Nanobody design against phage tail assembly chaperone protein E (also called 41 or 14)

Target: MADEAETTSNPKIRTVPLDTPIIRGETKIESIQLRKPGGGELRGISLVQLGQLQADALHTLIPRISIPPLTKPEAMALEADDLLACGIEIGDFLLQNRRRTAAPEQ

Starting nanobody, numbered sequentially like the target: QVQLVESGGGLVQAGGSLRLSCAASGFTGPILMMRWYRQAPGKEREWVAAIVVLLNTTYYADSVKGRFTISRDNAKNTVYLQMNSLKPEDTAVYYCNVLERISESTQKMYWGQGTQVTVSA

Structure prediction before any mutation:
């Protein structure tokens, strides 16, 4: 039942494959989904820092919006390449509502 | 057809320099990030450097900070890795990686074939 919501192609959910899986006991988390944050989930976080992919902002937000929910220590342990991949999706979420649709630039 | 073509690998003595190149072509969506990884014999592949294309910001693994520089040519979708002060521990196959946005919800990674870098004592 919950798996269906996690697997749908939903523009408010982004899937990020992890180069370095998160280990929880015998389980490996090899990808995570990120939900578009609501206003309450952005509380206490600088939107400028999120758009600039600043680690402190990303470490604070990711536990609030990830599926499965990451702990703060797990978010802080993300390797930089995976953190950046997450940050790109978060930044794109924040820009969706401020920008009219335009052709993406390279 | 997406293609990543690496070049610039070779043999060099410790303390020397090499410049790796990766020419990326065949993408239809935006390129989000261009990255370098390496894999030494008997070890797991490790991330080395990244450039986030939209922001033009660069990031490095601690083991290469101050010695390696990633850069790109915006017009040609080519990414470079300038490797200075090379050490025997830098010996590995170096892989180019590109992260493309293929839909609103999906990123896709592409890998090159790799180029060998060997640093002799």
């Amino acid at each position: 039942m919950a798996d269906e919501a996690e697997t749908t192609s939903n523009p408010k959910i982004r899937t990020v494959p992890l180069d370095t899986p998160i280990i929880r006991g015998e389980t490996k988390i090899e990808s995570i989904q990120l939900r578009k944050p609501g206003g309450g989930e952005l509380r206490g976080i600088s939107l400028v820092q999120l758009g600039q992919l600043q680690a402190d902002a990303l470490h604070t937000l990711i536990p609030r919006i990830s599926i499965p929910p990451l702990t703060k220590p797990e978010a802080m342990a993300l390797e930089a390449d995976d953190l950046l991949a997450c940050g790109i999706e978060i930044g794109d979420f924040l820009l969706q509502n401020r920008r009219r649709t335009a052709a993406p630039e390279q | 057809q997406v293609q990543l073509v690496e070049s610039g690998g070779g043999l060099v003595q410790a303390g020397g320099s090499l410049r790796l190149s990766c020419a990326a072509s065949g993408f239809t969506g935006p390129i989000l990030m261009m990255r370098w990884y390496r894999q030494a014999p008997g070890k797991e592949r490790e991330w080395v450097a990244a450039i986030v294309v939209l922001l033009n910001t660069t990031y490095y693994a601690d083991s290469v900070k101050g010695r390696f520089t990633i850069s790109r040519d915006n017009a040609k979708n080519t990414v470079y890795l300038q490797m200075n002060s090379l050490k025997p521990e830098d010996t590995a196959v170096y892989y180019c990686n590109v992260l493309e946005r293929i839909s609103e919800s999906t990123q896709k990674m592409y890998w090159g074939q790799g180029t060998q870098v060997t640093v002799s004592a």

All structures and changes in binding here are computed, not measured.

Trial 1. As for R35N, the binder is predicted to end up binding about as well as before. In CDR1, both arginine and asparagine only graze the target's Asp81, so the lost positive charge probably contributes little. The starting sequence remains the working design.

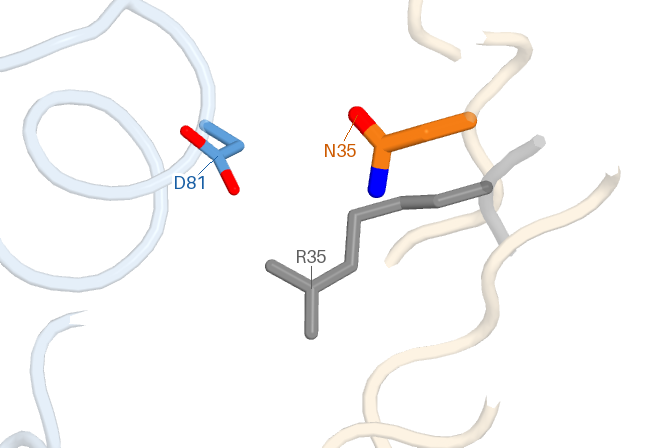
R35N beside target Asp81, with the old side chain gray, the new one orange and target residues blue. These views use one predicted model apiece and draw its polar contacts as dashes; the description keeps to bonds found in a majority of the models.

Trial 2. Against the target, the variant with R35P, E104R and S105A is predicted to perform far worse than the working design. In CDR3, Glu104 originally lies against the target's Pro11, and Ser105 pairs its backbone with target Thr15. The variant cannot be placed reliably. Proline may distort the nanobody's strand, and Arg104 may repel target Arg14, but neither edit is isolated.

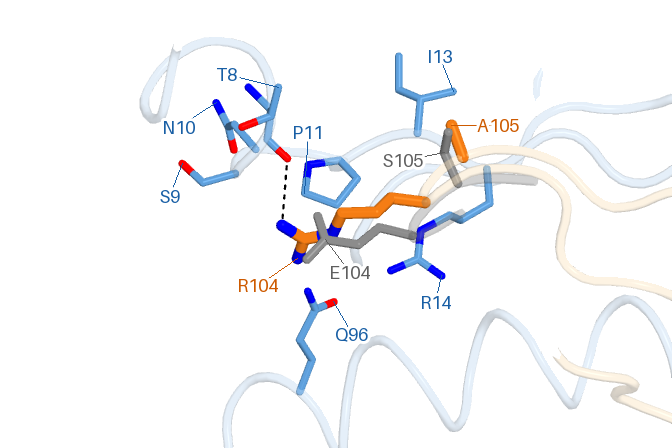
S105A and E104R near target Pro11, Ile13 and Arg14.

Trial 3. With M33L, L54S and S103D, the binder likely ranks below the working design. Leu33 in CDR1 keeps methionine's contacts with the target's Leu84, Ala85 and Ile88, while binder positions 54 and 103 make no lasting contact before or after. The contacts do not explain the decline.

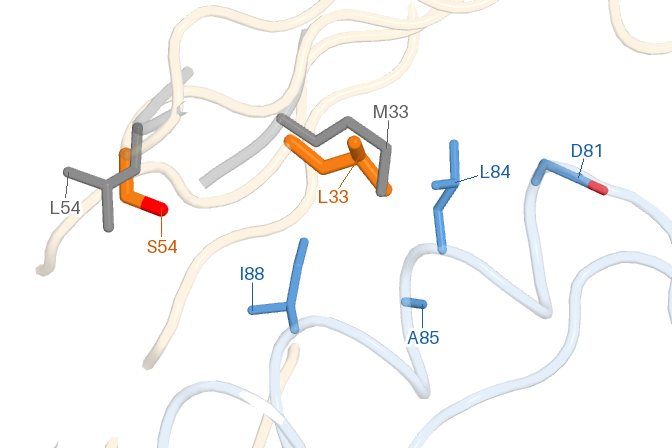
M33L and L54S, with target Leu84, Ala85 and Ile88.

Trial 4. Relative to the working design, L55R, Y59M and Q107F make a much poorer predicted binder. Originally, the binder's Leu55 and Tyr59 rest on target Leu53 and Leu84, and its Gln107 hydrogen-bonds to Glu89 and the Ala85 backbone. The variant has no dependable pose. A charge on a hydrophobic patch and the loss of glutamine's amide are both plausible costs.

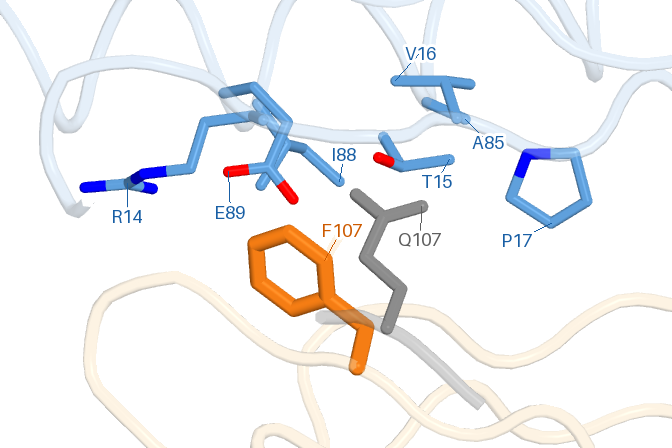
Q107F laid onto the earlier pose, near target Ala85 and Glu89.

Trial 5. Following Y59M and E104W, the target is expected to be bound far worse than by the working design. The edits replace the CDR2 ring on target Leu84 and put a bulky ring where the binder meets Pro11. The new arrangement is uncertain, and either edit could be responsible.

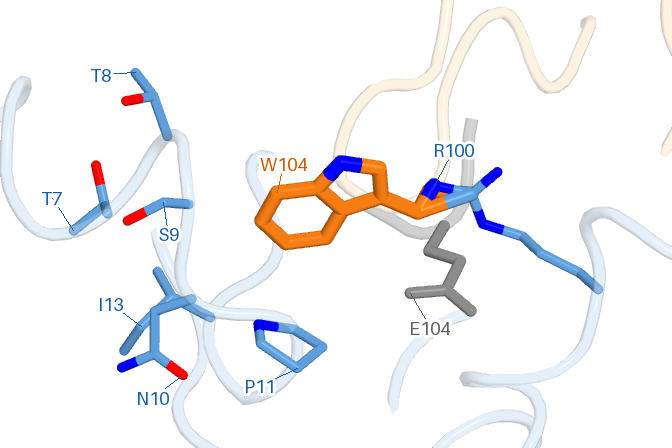
E104W near target Asn10, Pro11 and Ile13.

Trial 6. As for T106I, the binder ends up with better predicted binding. Thr106 in CDR3 has no steady contact, and isoleucine only brushes the target's Thr15. Nearby, the binder's Arg101 gains a salt bridge to Asp92, and its Ser105 gains hydrogen bonds to the backbone of Asn10 and Ile13. Isoleucine may therefore help by settling the loop. T106I enters the working design.

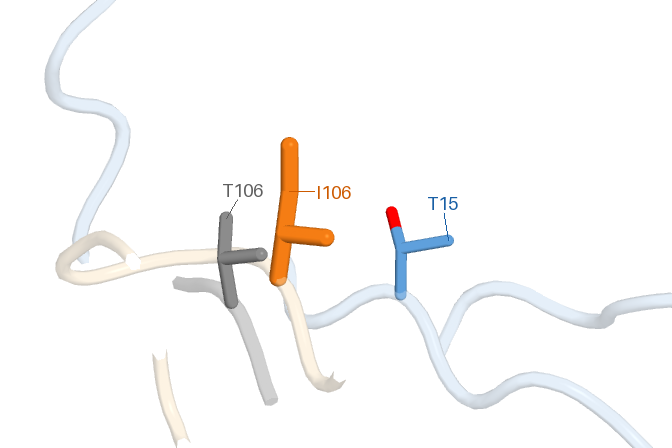
T106I beside target Thr15.

Trial 7. Against the target, the S105D variant performs worse than the working design in the prediction. Aspartate keeps the backbone pairing with target Thr15 and leans on Arg14, but loses serine's hydrogen bonds to Asn10 and Ile13. The binder's Arg101 also parts from Asp92. Unlike a hydroxyl, a carboxylate cannot donate to backbone carbonyls, which may explain the loss.

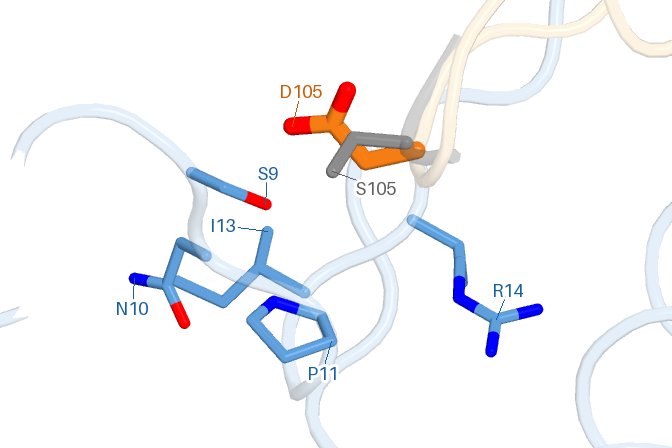
S105D near target Asn10, Ile13 and Arg14.

Trial 8. With L99R and I106F, the binder likely ranks far below the working design. In CDR3, Arg99 keeps leucine's contact with the target's Ala85, adds salt bridges to Asp81 and Asp82, and hydrogen-bonds to the Pro17 backbone. Phe106 settles on Thr15. However, the binder's Arg101 loses Asp92 and its Gln107 leaves Val16. The new charge pairs may not repay the cost of burying them, or the larger residues may displace the loop.

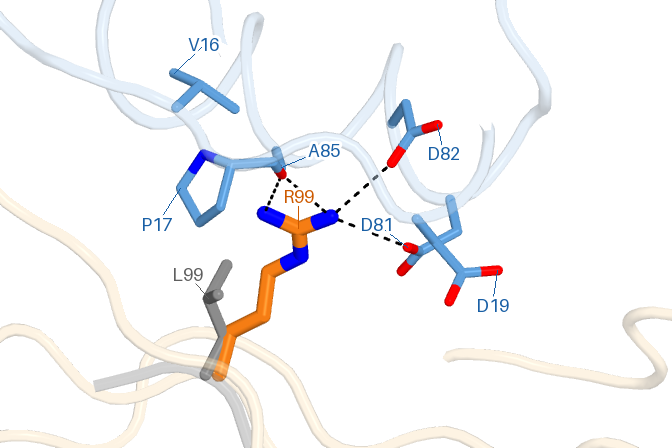
L99R among target Pro17, Asp81, Asp82 and Ala85.

Trial 9. Relative to the working design, R35Y and E104A make the binder much poorer by prediction, with no trustworthy pose. Tyrosine may crowd the space by target Asp81, while alanine trims the side chain lying on Pro11. Every variant that replaces the binder's Glu104 fares badly, though each carries other edits.

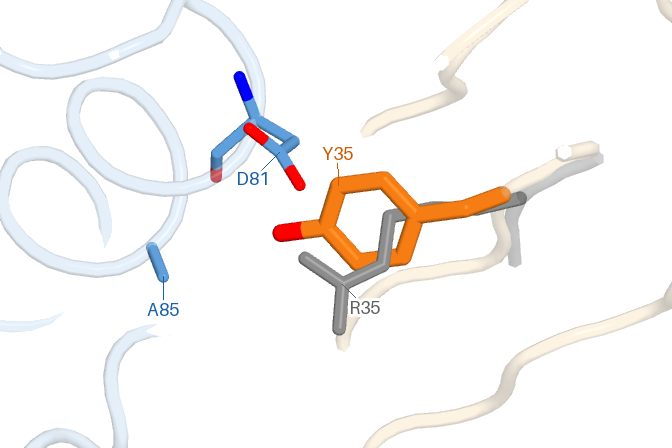
R35Y laid onto the earlier pose, near target Asp81 and Ala85.

Trial 10. Following L32Y, Y59L and Q107F, the target is predicted to be bound far worse than by the working design. The binder's Leu32 and Tyr59 normally cover target Ile88 and Leu84, while Gln107 links the strand at Thr15 to the helix at Ala85 and Glu89. All of these anchors change together, and the variant finds no clear placement.

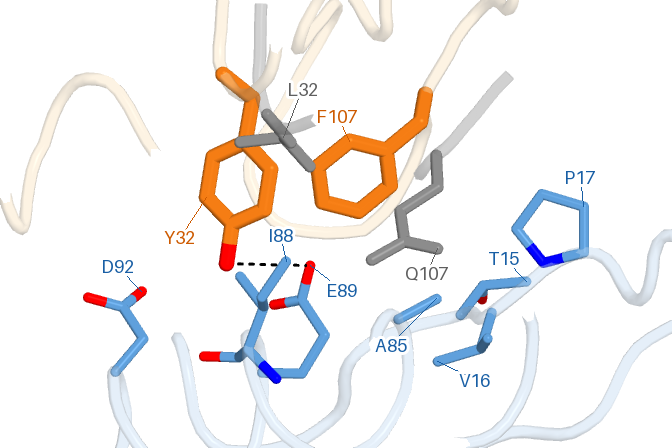
Q107F and L32Y near target Thr15, Ile88 and Glu89.

Trial 11. As for V52A and L55A, the binder ends up binding far worse in the model. Both original CDR2 residues touch the target's Leu53, and Val52 also reaches Ile88. The variant's pose is unresolved, but alanines probably leave this hydrophobic patch poorly covered.

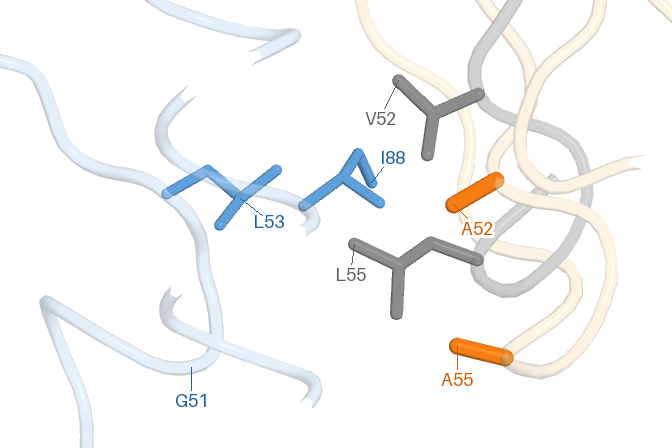
V52A and L55A near target Leu53 and Ile88.

Trial 12. Against the target, the V52M variant is expected to perform far worse than the working design. Methionine keeps valine's contacts and adds target Leu84, yet the binder's Met33 loses Ile88, Leu55 loses Leu53, and Arg101 loses Asp92. The longer side chain seems to push its neighbours off the target.

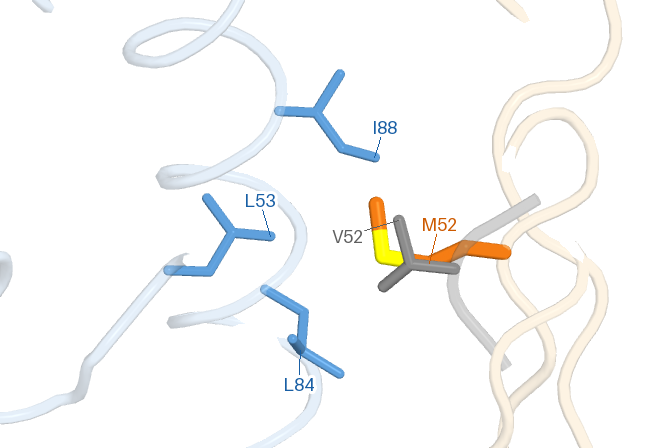
V52M among target Leu53, Leu84 and Ile88.

Trial 13. With M33S, the binder likely ranks far below the working design. Methionine spans the target's Leu84, Ala85 and Ile88, whereas serine scarcely reaches Ile88. The binder also loses the contact of Tyr37 with Asp19, the bridge from Arg101 to Asp92, and the backbone pairing of Gln107 with Thr15. A hydroxyl may be ill suited to this nonpolar helix face.

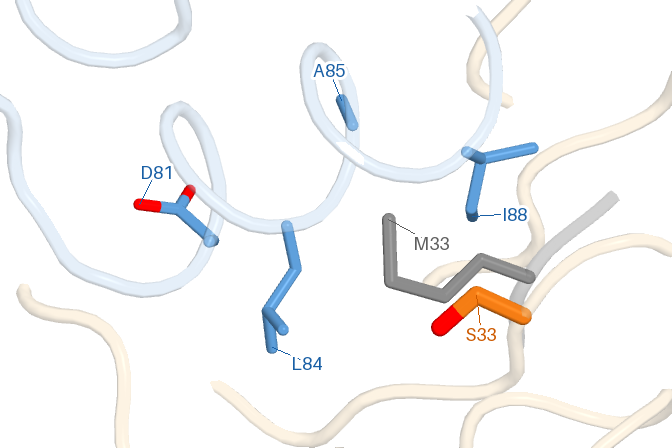
M33S facing target Leu84, Ala85 and Ile88.

Trial 14. Relative to the working design, Q107N makes a far poorer predicted binder. Glutamine lies across the target's Val16 and Pro17 and hydrogen-bonds to Ala85 and Glu89. Asparagine offers the same amide one carbon shorter, yet yields no reliable complex, suggesting that reach matters as well as polarity.

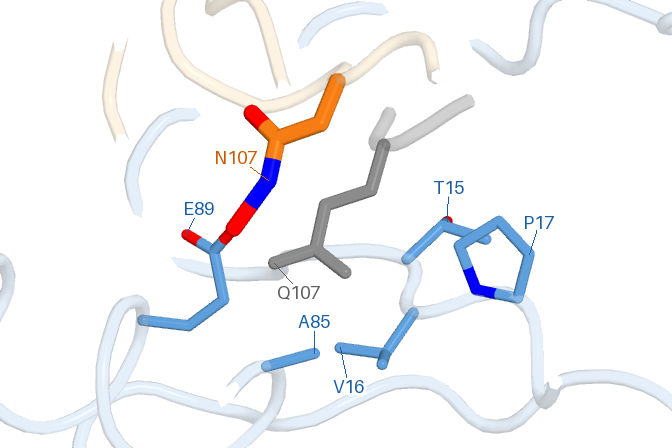
Q107N near target Val16, Pro17, Ala85 and Glu89.

Trial 15. Following L99F, the target is expected to be bound far worse than by the working design. The binder's Leu99 sits against target Ala85, and the phenylalanine variant cannot be positioned with confidence. Together with the arginine variant, this suggests little room for a larger side chain.

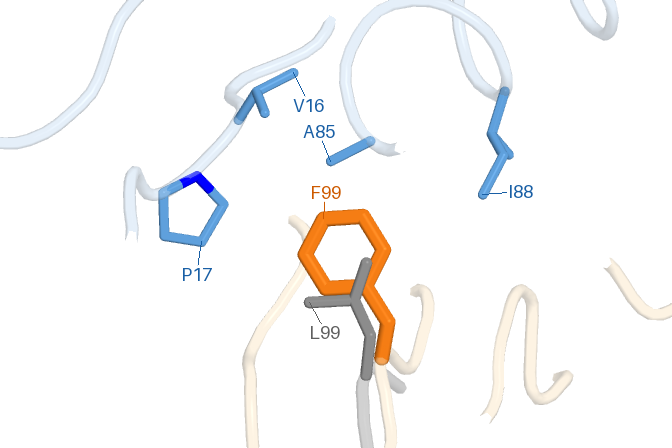
L99F near target Pro17, Ala85 and Ile88.

Trial 16. As for M33A, E100S and I106T, the binder is predicted to end up binding better. Ala33 only skims the target's Ile88, position 100 stays off the interface, and the restored Thr106 rests on Thr15. The binder's Gln107 gains packing on Ala85, although Arg101 loses Asp92 and Glu104 loses its backbone bond to Arg14.

The contacts do not account for the gain. Removing Glu100 might ease repulsion from the target's acidic helix, and the contrast with M33S hints that polarity matters more than size at position 33, but no edit is isolated. All three enter the working design.

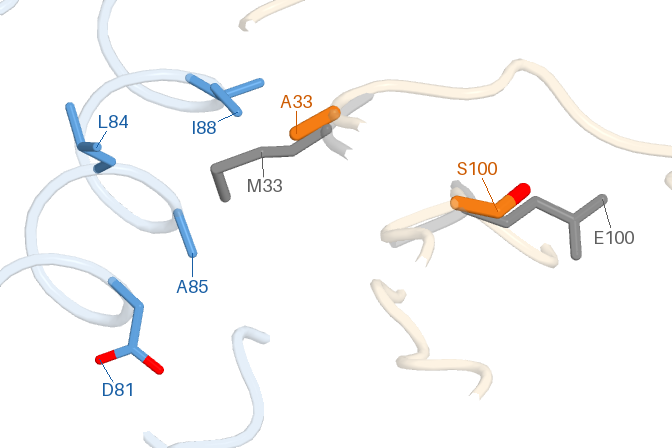
M33A and E100S, with target Asp81, Leu84, Ala85 and Ile88.

Trial 17. Against the target, the variant with L32Y, R101T and S105T is modelled to perform far worse than the working design, and its pose is uncertain. Threonine cannot replace the salt bridge from the binder's Arg101 to target Glu89, though it removes a like charge near Arg14. Added bulk at binder position 32, by Ile88, or at 105, by Thr15, could also contribute.

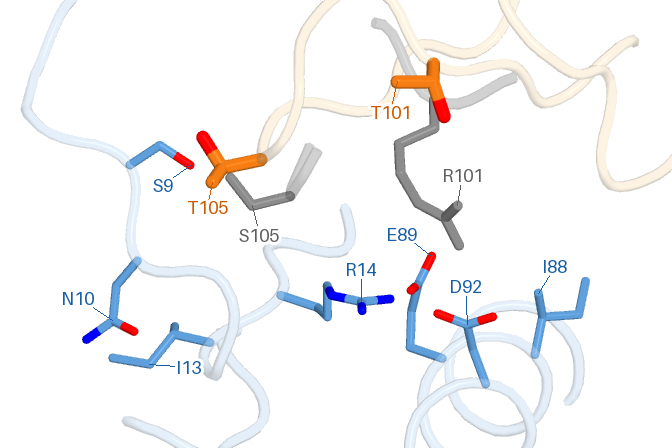
S105T and R101T laid onto the earlier pose, near target Arg14, Glu89 and Asp92.

Trial 18. With L54M and T106I, the binder likely ranks above the working design. Leu54 in CDR2 hardly reaches the target's Leu95, whereas the longer methionine nestles against both Gly91 and Leu95. Ile106 keeps the contact with Thr15, and the bridge from the binder's Arg101 to Asp92 returns, echoing trial 6. Either edit may contribute, and both are kept.

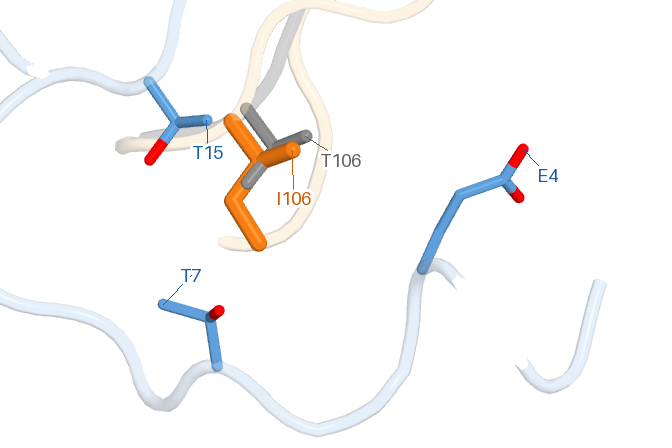
T106I near target Thr7 and Thr15.

The best design overall carries M33A, L54M, E100S and T106I. It has a confidently modelled interface and is predicted to bind far better than the start.

Final sequence: QVQLVESGGGLVQAGGSLRLSCAASGFTGPILAMRWYRQAPGKEREWVAAIVVMLNTTYYADSVKGRFTISRDNAKNTVYLQMNSLKPEDTAVYYCNVLSRISESIQKMYWGQGTQVTVSA

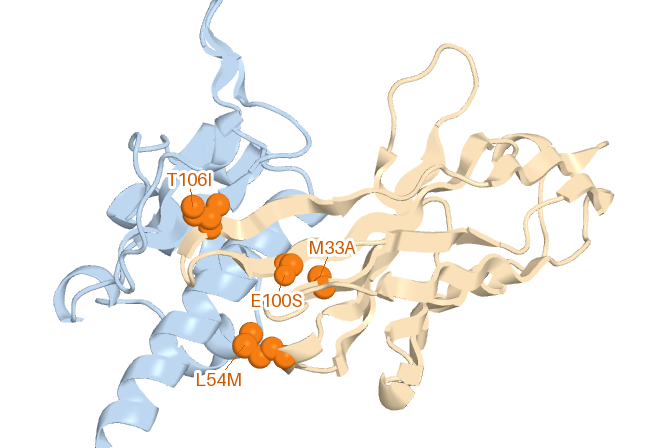
The final complex, with the target pale blue, the binder pale orange and the side chains that differ from the start as orange spheres.

The predictions favor closely fitted nonpolar cover for the target's Leu53, Leu84, Ala85, Ile88 and Leu95, supplied by the binder's Leu32, Val52, Met54, Leu55, Tyr59 and Leu99. Binder position 33 can be alanine, at least alongside Ser100.

In CDR3, they favor a glutamine at 107 to span the target's strand and helix, serine at 105 and isoleucine at 106 along Thr15, and arginine at 101 to pair with Glu89 and Asp92. The framework residues Tyr37, Trp47 and Arg45, never varied here, meet target Asp81 and Asp19, and Met109 covers Pro17.

The predictions disfavor extra bulk at binder positions 52 and 99, serine at 33, aspartate at 105 and a shorter amide at 107. Replacing Tyr59 or Glu104 also looks risky, though the evidence comes only from combined edits. Added contacts alone are a poor guide, since they can come at the expense of existing ones.